# A nanobody against a bacterial GIY-YIG domain-containing protein

An asparagine on a β-strand stood out in this binding site: a polar side chain, able to both donate and accept hydrogen bonds, among many leucines and isoleucines. It belonged to our target, a bacterial GIY-YIG domain-containing protein, and the binder facing it was a nanobody.

Target sequence: MAYHIYILQSIQTGRLYIGQTANLVSRLDRHNAGSVPSTKPYRPWNLIFSKEFLTRTEAIKEENRLKKLKSKDYILKYISAKASRL

Starting nanobody: QVQLVESGGGLVQAEGSLRLSCLVSGDFFDLSAMGWYRQAPGKQREFVARIISFGRTDYADSVRGRFTISKDNSKKTLYLQMGSLQPEDTAVYYCRLLAIYDYWGQGTQVTVSS

Structure prediction before any mutation:
């Protein structure tokens, strides 16, 4: 089973949300259905980045690192560097 | 570094069709939410259609069933196929790309005569 970190962006507000899941498609659909209270007010959401990990521990560690990036410029650089490996 | 160039606008009679194109140069085409917005004279810019991850689409009620958004990843081009055009569809149409930052084209004029 693979673990994904992901970044969502609110289409209306530009707000970012960082999370992890085993299933990206169903998780995006749950956010956009309003099933997640913290993201419900900022729908609709777009998935702008994901990365797969073999273990949950590695995914959580990277999720925490990503949450510490406090500017859009740093997050954009992160996405650009990681996307080249896809 | 991201540039959006719309094309395909013009003058068309009511009930006619047009296809708008938006060519994206630079990064992030595959990661972005993309869409079309329009602004008629004296009105606020309004949402028309969007395409997001996994190919999910959404449309304004006023265009649902008449307009189709799509994209061609190999050409880095977003399309809006507009059918059954009415004078109320007359507006400047803008392409939008959202990937961390918000990018807009300069717009293309669509004029539908009765």
């Amino acid at each position: 089973m693979a673990y994904h970190i992901y970044i969502l962006q609110s289409i209306q507000t530009g707000r970012l949300y960082i999370g992890q899941t085993a299933n990206l498609v169903s998780r995006l659909d749950r956010h956009n259905a309003g099933s997640v209270p913290s993201t419900k007010p900022y729908r609709p959401w777009n998935l702008i980045f994901s990365k797969e990990f073999l273990t949950r521990t590695e995914a959580i560690k990277e999720e925490n690192r990503l949450k510490k990036l406090k500017s859009k410029d740093y997050i954009l650089k992160y996405i650009s560097a990681k996307a080249s490996r896809l | 570094q991201v540039q959006l160039v719309e094309s395909g606008g013009g003058l068309v009679q009511a009930e006619g069709s047009l296809r708008l194109s938006c060519l994206v140069s630079g990064d992030f085409f595959d990661l972005s939410a993309m869409g079309w917005y329009r602004q008629a004279p004296g009105k606020q810019r309004e949402f028309v259609a969007r395409i997001i991850s996994f190919g999910r689409t959404d449309y304004a009620d006023s265009v649902r069933g008449r307009f189709t958004i799509s994209k061609d990843n190999s050409k880095k081009t977003l399309y809006l196929q507009m059918g059954s055009l009415q004078p109320e569809d007359t507006a400047v149409y803008y392409c939008r790309l959202l990937a961390i930052y918000d990018y807009w084209g300069q717009g293309t004029q669509v004029t539908v005569s009765s």

However believable they look, all the structures and binding effects here were computed, and none was measured. Residues are numbered sequentially along each chain, without an antibody numbering scheme.

The asparagine was target N46. In the starting model it formed hydrogen bonds with binder L31 and S53, while binder A33 and I52 rested against it. From the CDR2 loop, F54 lay on target L24, V25, L28 and L47, and R56 formed a salt bridge with target D29. From CDR3, R96 and L98 met the stretch around target Q9 and I11, while I100 and Y101 reached the helix carrying target L76, as did F28 from CDR1.

A script chose the substitutions, always in the binder, and each trial was built on the best design so far and compared with it.

## The helix contacts and the central strand

In trial 1, R56I/Y101F ranked far worse than the starting design. Isoleucine could not replace the arginine's salt bridge to target D29, and phenylalanine lacked the hydroxyl with which tyrosine could bond to target D73. Either loss might have mattered, but the variant could not be placed reliably on the target, and it was dropped.

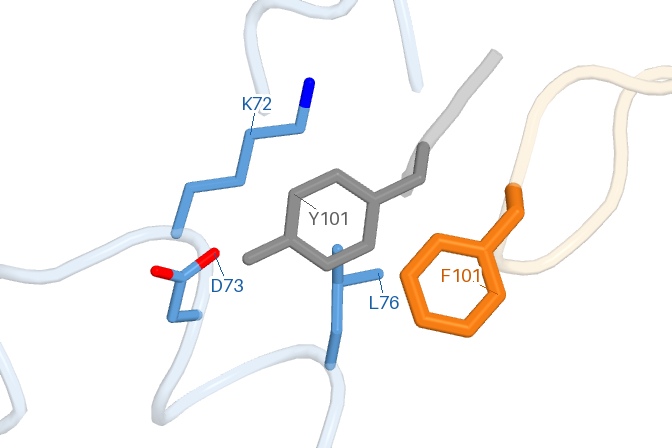
Binder Y101F near target K72, D73 and L76, with the old side chain in gray, the new one in orange and target residues in blue. In every panel, a dashed line is a polar contact in that particular model; the text counts only contacts that most of the models share.

Trial 2, L31G/A99G, scored far below the starting design. Binder L31 had leaned on target I48 and bonded to N46 through its backbone, whereas A99 had only grazed target Q9. Glycines remove side chains and add flexibility, which may have unsettled the loops in this particular sequence, though no dependable model of the complex emerged to show it.

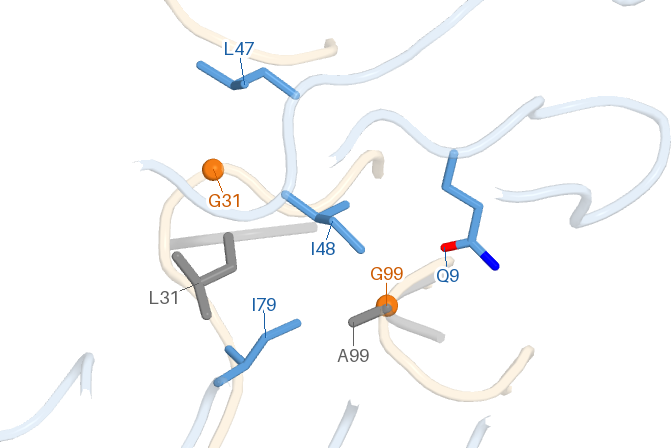
L31G/A99G laid onto the earlier design's pose, with target Q9, L47, I48 and I79.

With L31W/R50M, in trial 3, the modelled interaction got much weaker. The tryptophan kept the backbone bond to target N46 and the contact with I48. The methionine settled against target I11 and P44, which the arginine had hardly reached. These contacts did not explain the decline.

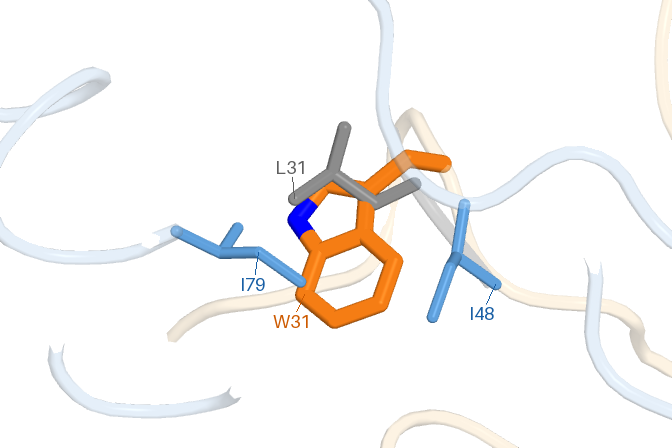
L31W beside target I48 and I79.

## The hydrophobic patches under CDR2 and CDR3

Trial 4 combined F54G/Y101F and was strongly disfavored by the calculation. The ring of binder F54 had covered target L24, V25, L28 and L47, and glycine offered nothing to put in its place. The hydroxyl facing target D73 was removed too. Uncovering the patch was a plausible cost, but the binding geometry was uncertain and the two effects could not be separated.

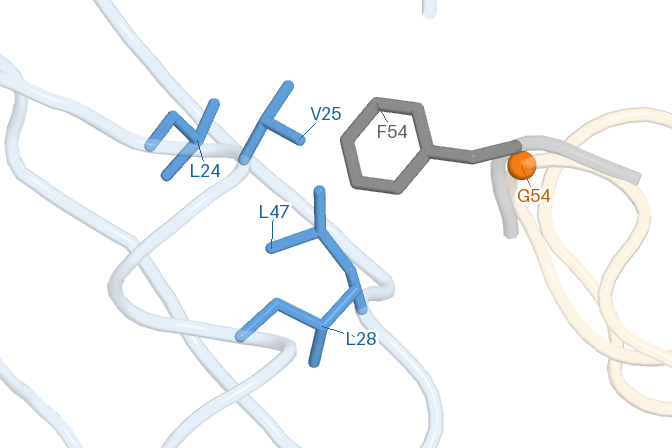
F54G with target L24, V25, L28 and L47.

R56K/Y101K, trial 5, was predicted to bind far worse. Binder K56 preserved the salt bridge to target D29, while K101 held neither of the tyrosine's contacts, with target D73 and L76. The visible loss was therefore at position 101. However, lysine offers fewer hydrogen-bonding options than arginine, so a retained salt bridge need not have been an equally good one.

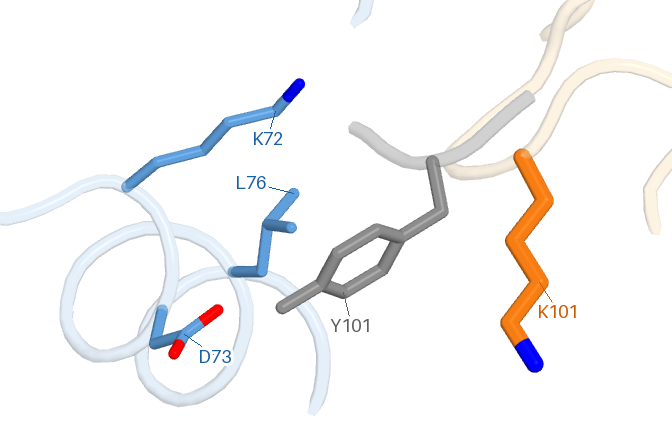
Y101K near target K72, D73 and L76.

In trial 6, S53Y/I100E ranked far worse. The small binder S53 had hydrogen-bonded to target N46 and the backbone of L47, at a range where tyrosine would probably be crowded. Binder I100 had nestled among target L16, I48, K72, L76 and I79, largely nonpolar surroundings in which burying a glutamate would be costly. Both explanations remained inferences, since the calculation found no convincing arrangement for the variant.

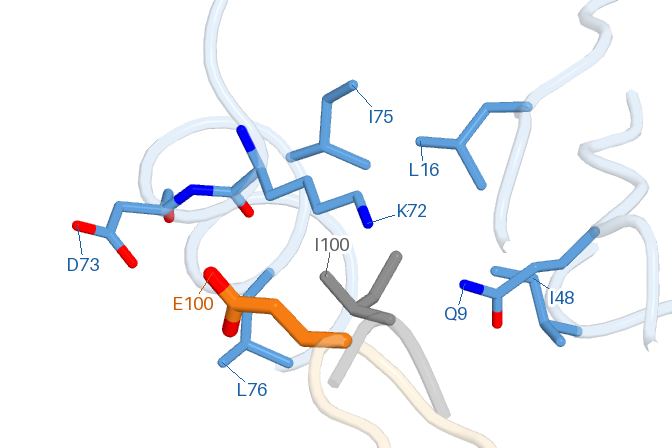
I100E laid onto the earlier design's pose, among target L16, I48, K72 and L76.

Trial 7, F28W/F54I, scored far below the starting design. Binder F28 had touched target L76, and F54 had occupied the patch around target V25. Both replacements were hydrophobic, yet no trustworthy complex resulted. Shape may have mattered at one or both positions, as tryptophan is larger than phenylalanine and isoleucine is shorter and branched.

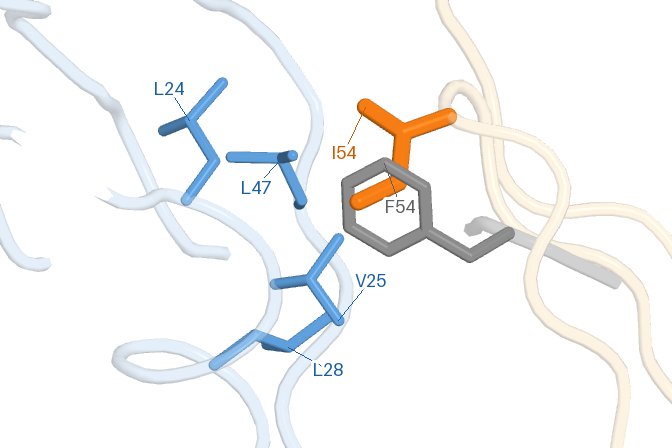
F54I facing target L24, V25, L28 and L47.

## CDR1 and its neighbours

In trial 8, F29L/M34L was predicted to bind better, and it became the best design so far. Neither binder position made a lasting contact with the target before or after the change, so the interface gave no direct explanation. The leucines may have altered how CDR1 sat against the body of the nanobody. Both were carried forward, and their separate contributions were unknown.

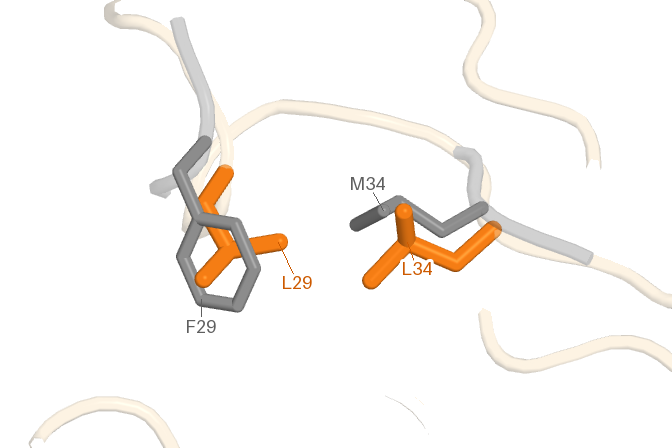
F29L/M34L in the binder, with no target residue close enough to be drawn.

Trial 9 added S32N/R96K, and the modelled interaction got much weaker. Asparagine at binder position 32 only brushed target N46, as serine had. Lysine lost the hydrogen bond from R96 to the backbone of target I11, and binder I52 also came away from N46. The shorter reach of lysine was one possible cause, although the asparagine could have contributed.

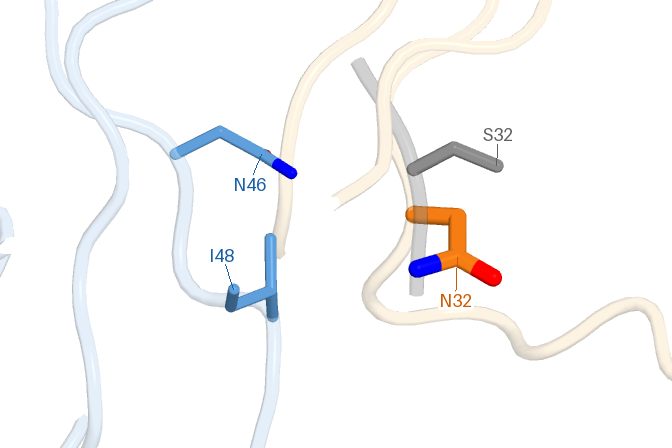
S32N beside target N46 and I48.

S32R/R50N, in trial 10, ranked worse. The long arginine at binder position 32 skimmed target N46, L47 and I79 without settling on any of them. Binder N50 kept a faint contact with target I11 but no longer reached P44. Meanwhile binder L31 lost its packing against target I48, which suggested that CDR1 had shifted for little return.

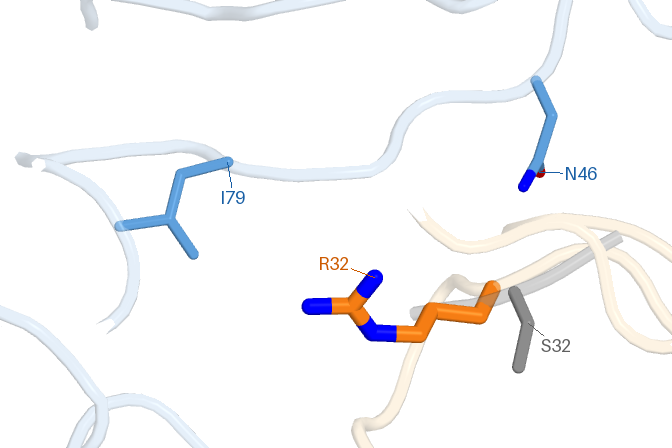
S32R with target N46 and I79.

## CDR2 and the surface around target I11

Trial 11, F54A/R56H, was heavily disfavored by the calculation. Alanine was too small to span the hydrophobic patch as phenylalanine had. Histidine, shorter than arginine and mostly neutral, was a less natural partner for target D29. The pair probably loosened the hold of CDR2 on that helix, although the variant's position was too uncertain to read new contacts from.

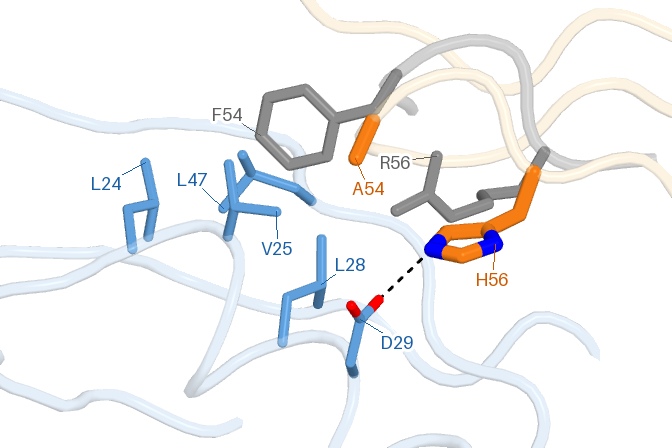
F54A/R56H with target L24, V25, L28, D29 and L47.

In trial 12, A33H/F54Q scored far below the best design so far. Binder A33 had fitted against target I11 and N46, where a histidine ring might have lacked room. Glutamine at position 54 offered a polar amide to the leucines and valine that had held the phenyl ring. No reliable structure was available to distinguish these possibilities.

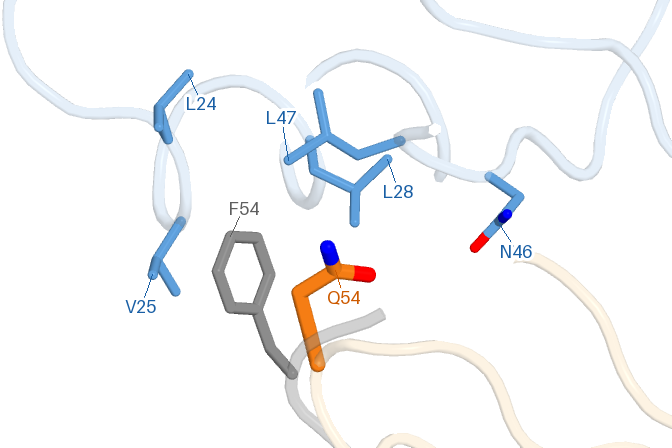
F54Q laid onto the earlier design's pose, with target L24, V25, L28, N46 and L47.

Trial 13 made R56N/R96I and was predicted to bind much worse. Both binder arginines had made polar contacts, R56 with target D29 and R96 with the backbone of target I11. Asparagine lacked the charge for the former, and isoleucine had no side-chain donor for the latter. That may be why the nanobody found no well-defined placement.

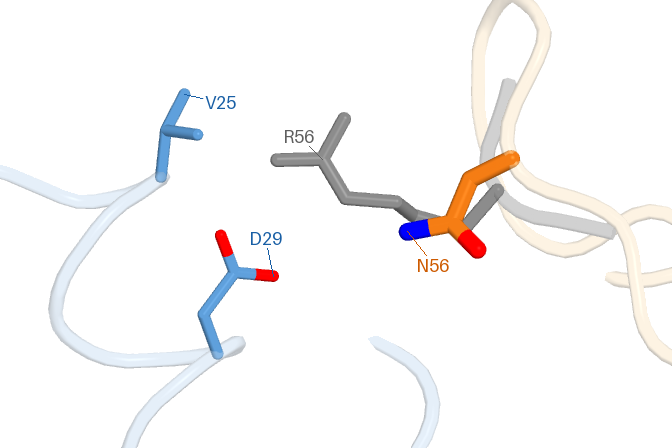
R56N laid onto the earlier design's pose, near target V25 and D29.

A33L/R56Q ranked far worse in trial 14. Glutamine still reached target D29, but with a neutral hydrogen bond in place of the salt bridge. Leucine kept the alanine's contacts with target I11 and N46. Around it, however, binder I52 left target N46, R96 lost its bond to target I11, and L98 left target Q9. The larger side chain may have propped the surfaces apart, on top of any cost from losing the charge.

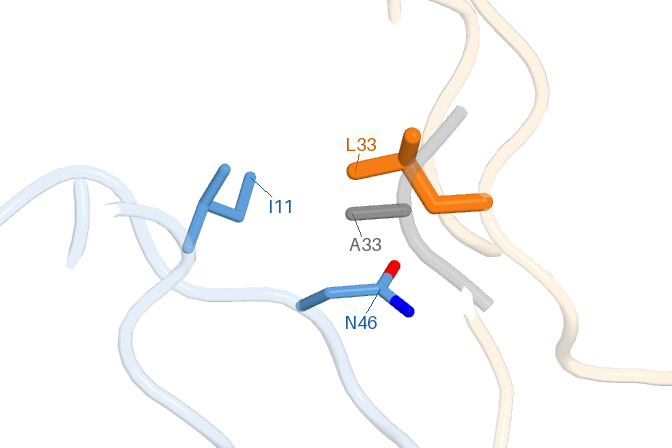
A33L against target I11 and N46.

## Where CDR1 and CDR3 met the strands and helix

In trial 15, F28L/L31S scored below the best design so far. Binder L28 failed to maintain the phenylalanine's contact with target L76. Binder S31 kept the backbone bond to target N46 but gave up the packing on I48. Reduced nonpolar contact was a possible reason, though this pair could not show that either contact was necessary.

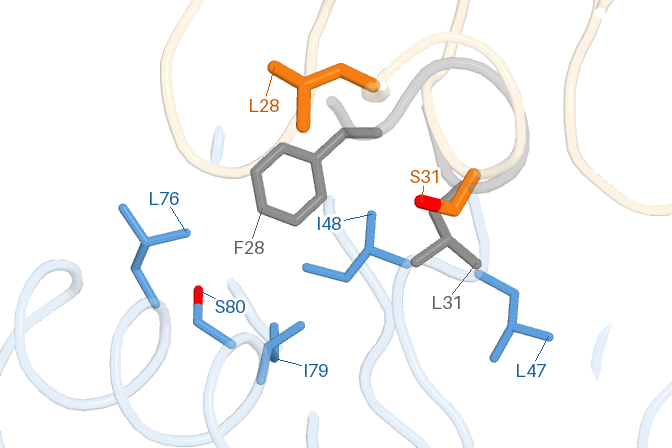
F28L/L31S with target L47, I48, L76, I79 and S80.

With L31I/Y101F, trial 16, the modelled interaction got weaker. Isoleucine reproduced the leucine's contacts with target N46 and I48. Binder F101 lost both the bond to target D73 and the packing on L76, so the hydroxyl may have helped to position the ring in this design. A cost from the different branching of isoleucine could not be excluded.

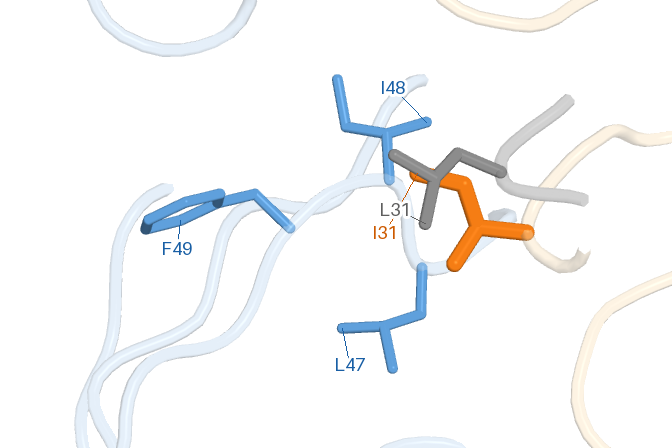
L31I beside target L47, I48 and F49.

Trial 17, L31G/A99G, was predicted to bind far better and became the best design so far. Binder G31 gave up target I48 but kept its backbone bond to N46, and G99 formed a backbone bond to target Q9, which alanine had only grazed. Binder I100 lost its own bond to Q9 and its contact with I48, while gaining target S80. Binder F28 gained a backbone-to-backbone bond with target L86, and Y101 lost its bond to target D73.

Glycine permits backbone angles that other residues resist, and it may have let the loops settle differently. The same substitutions had ranked far worse in trial 2, where the only difference was the absence of F29L/M34L. Their predicted value thus depended on the surrounding sequence. Both glycines were carried forward.

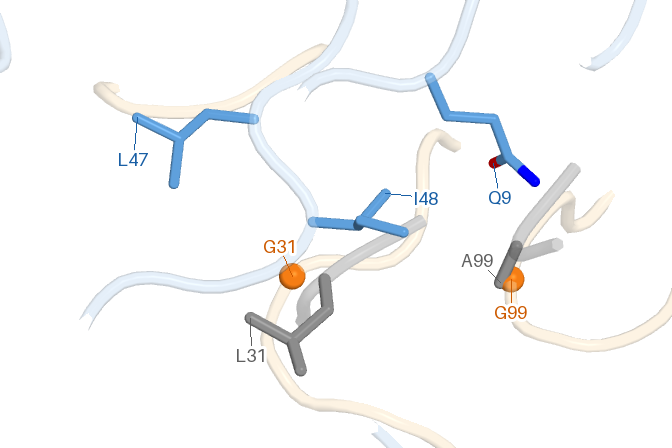
L31G/A99G with target Q9, L47 and I48.

In trial 18, G31L/L98F ranked worse. The restored leucine lay against target L47 and I48 and kept the bond to N46, while F98 touched target Q9 and I11 as L98 had. But binder G99 lost its bond to Q9, I52 left N46, and L29, which by then rested on target I79, moved to target R85. Added bulk at either position may have disturbed the fit of the loops.

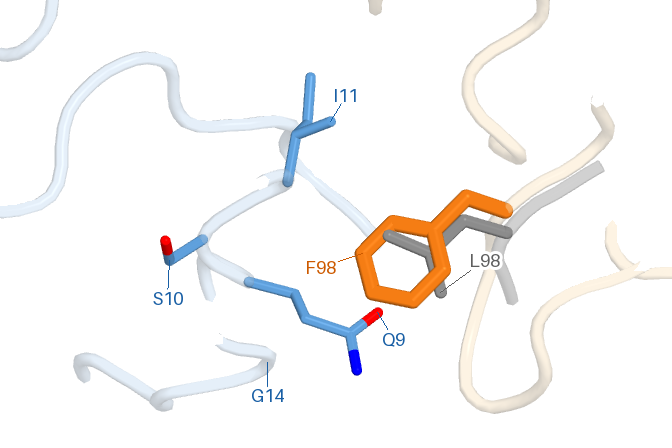
L98F near target Q9, S10, I11 and G14.

Trial 19, I52Y/I100W, was strongly disfavored by the calculation. Binder I52 had sat against target N46, and I100 against target L76, I79 and S80. Large aromatic rings may have overfilled spaces that suited isoleucine, but the complex was too poorly defined to confirm that.

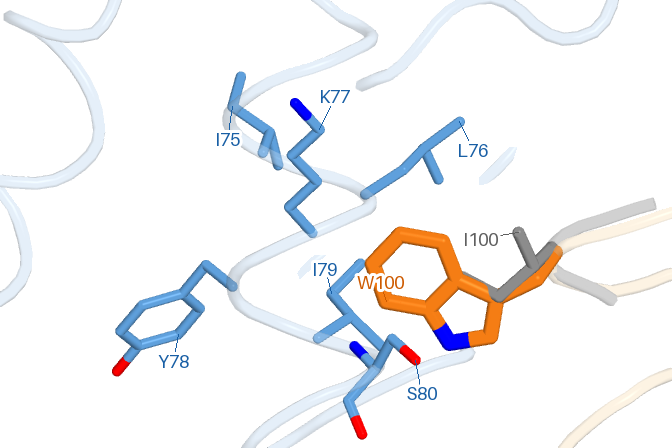
I100W laid onto the earlier design's pose, along target I75 to S80.

## The whole interface

The best design overall came from trial 17. It carried F29L/L31G/M34L/A99G and ranked far better than the start, with a confidently predicted interface.

Final nanobody: QVQLVESGGGLVQAEGSLRLSCLVSGDFLDGSALGWYRQAPGKQREFVARIISFGRTDYADSVRGRFTISKDNSKKTLYLQMGSLQPEDTAVYYCRLLGIYDYWGQGTQVTVSS

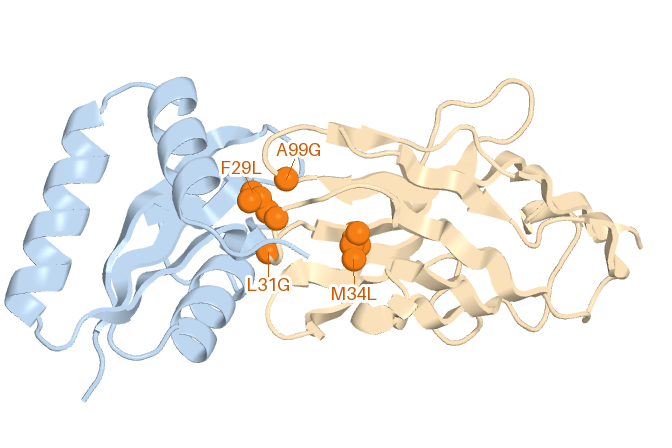
The final complex, with the target in pale blue, the binder in pale orange and the side chains that differ from the start as orange spheres.

So what did this target want from a binder? Every trial changed two residues, so preferences at single positions remained inferences. Around target N46, the predictions favored a close fit: a small A33, an aliphatic I52, a small hydrogen-bonding S53 and the backbone of residue 31. They favored an aromatic F54 over target L24, V25, L28 and L47, with a positively charged R56 beside it for target D29. In CDR3, they favored the long donor R96 at the backbone of target I11, L98 against target Q9 and I11, and a medium-sized hydrophobic I100 on target L76, I79 and S80.

The glycines at binder positions 31 and 99 were favored as a pair only with L29 and L34 in place. In that setting, G99 bonded to target Q9, L29 touched target I79, and the backbones of F28 and D30 paired with those of target L86 and S84, while the original contacts of Y101 were no longer needed.

The predictions argued against combinations that replaced F54 or the arginines at 56 and 96, crowded positions 33, 52 or 53, or put a charge or a large ring at position 100. On this surface, they favored keeping those anchors and letting the loop backbones lie close to the target.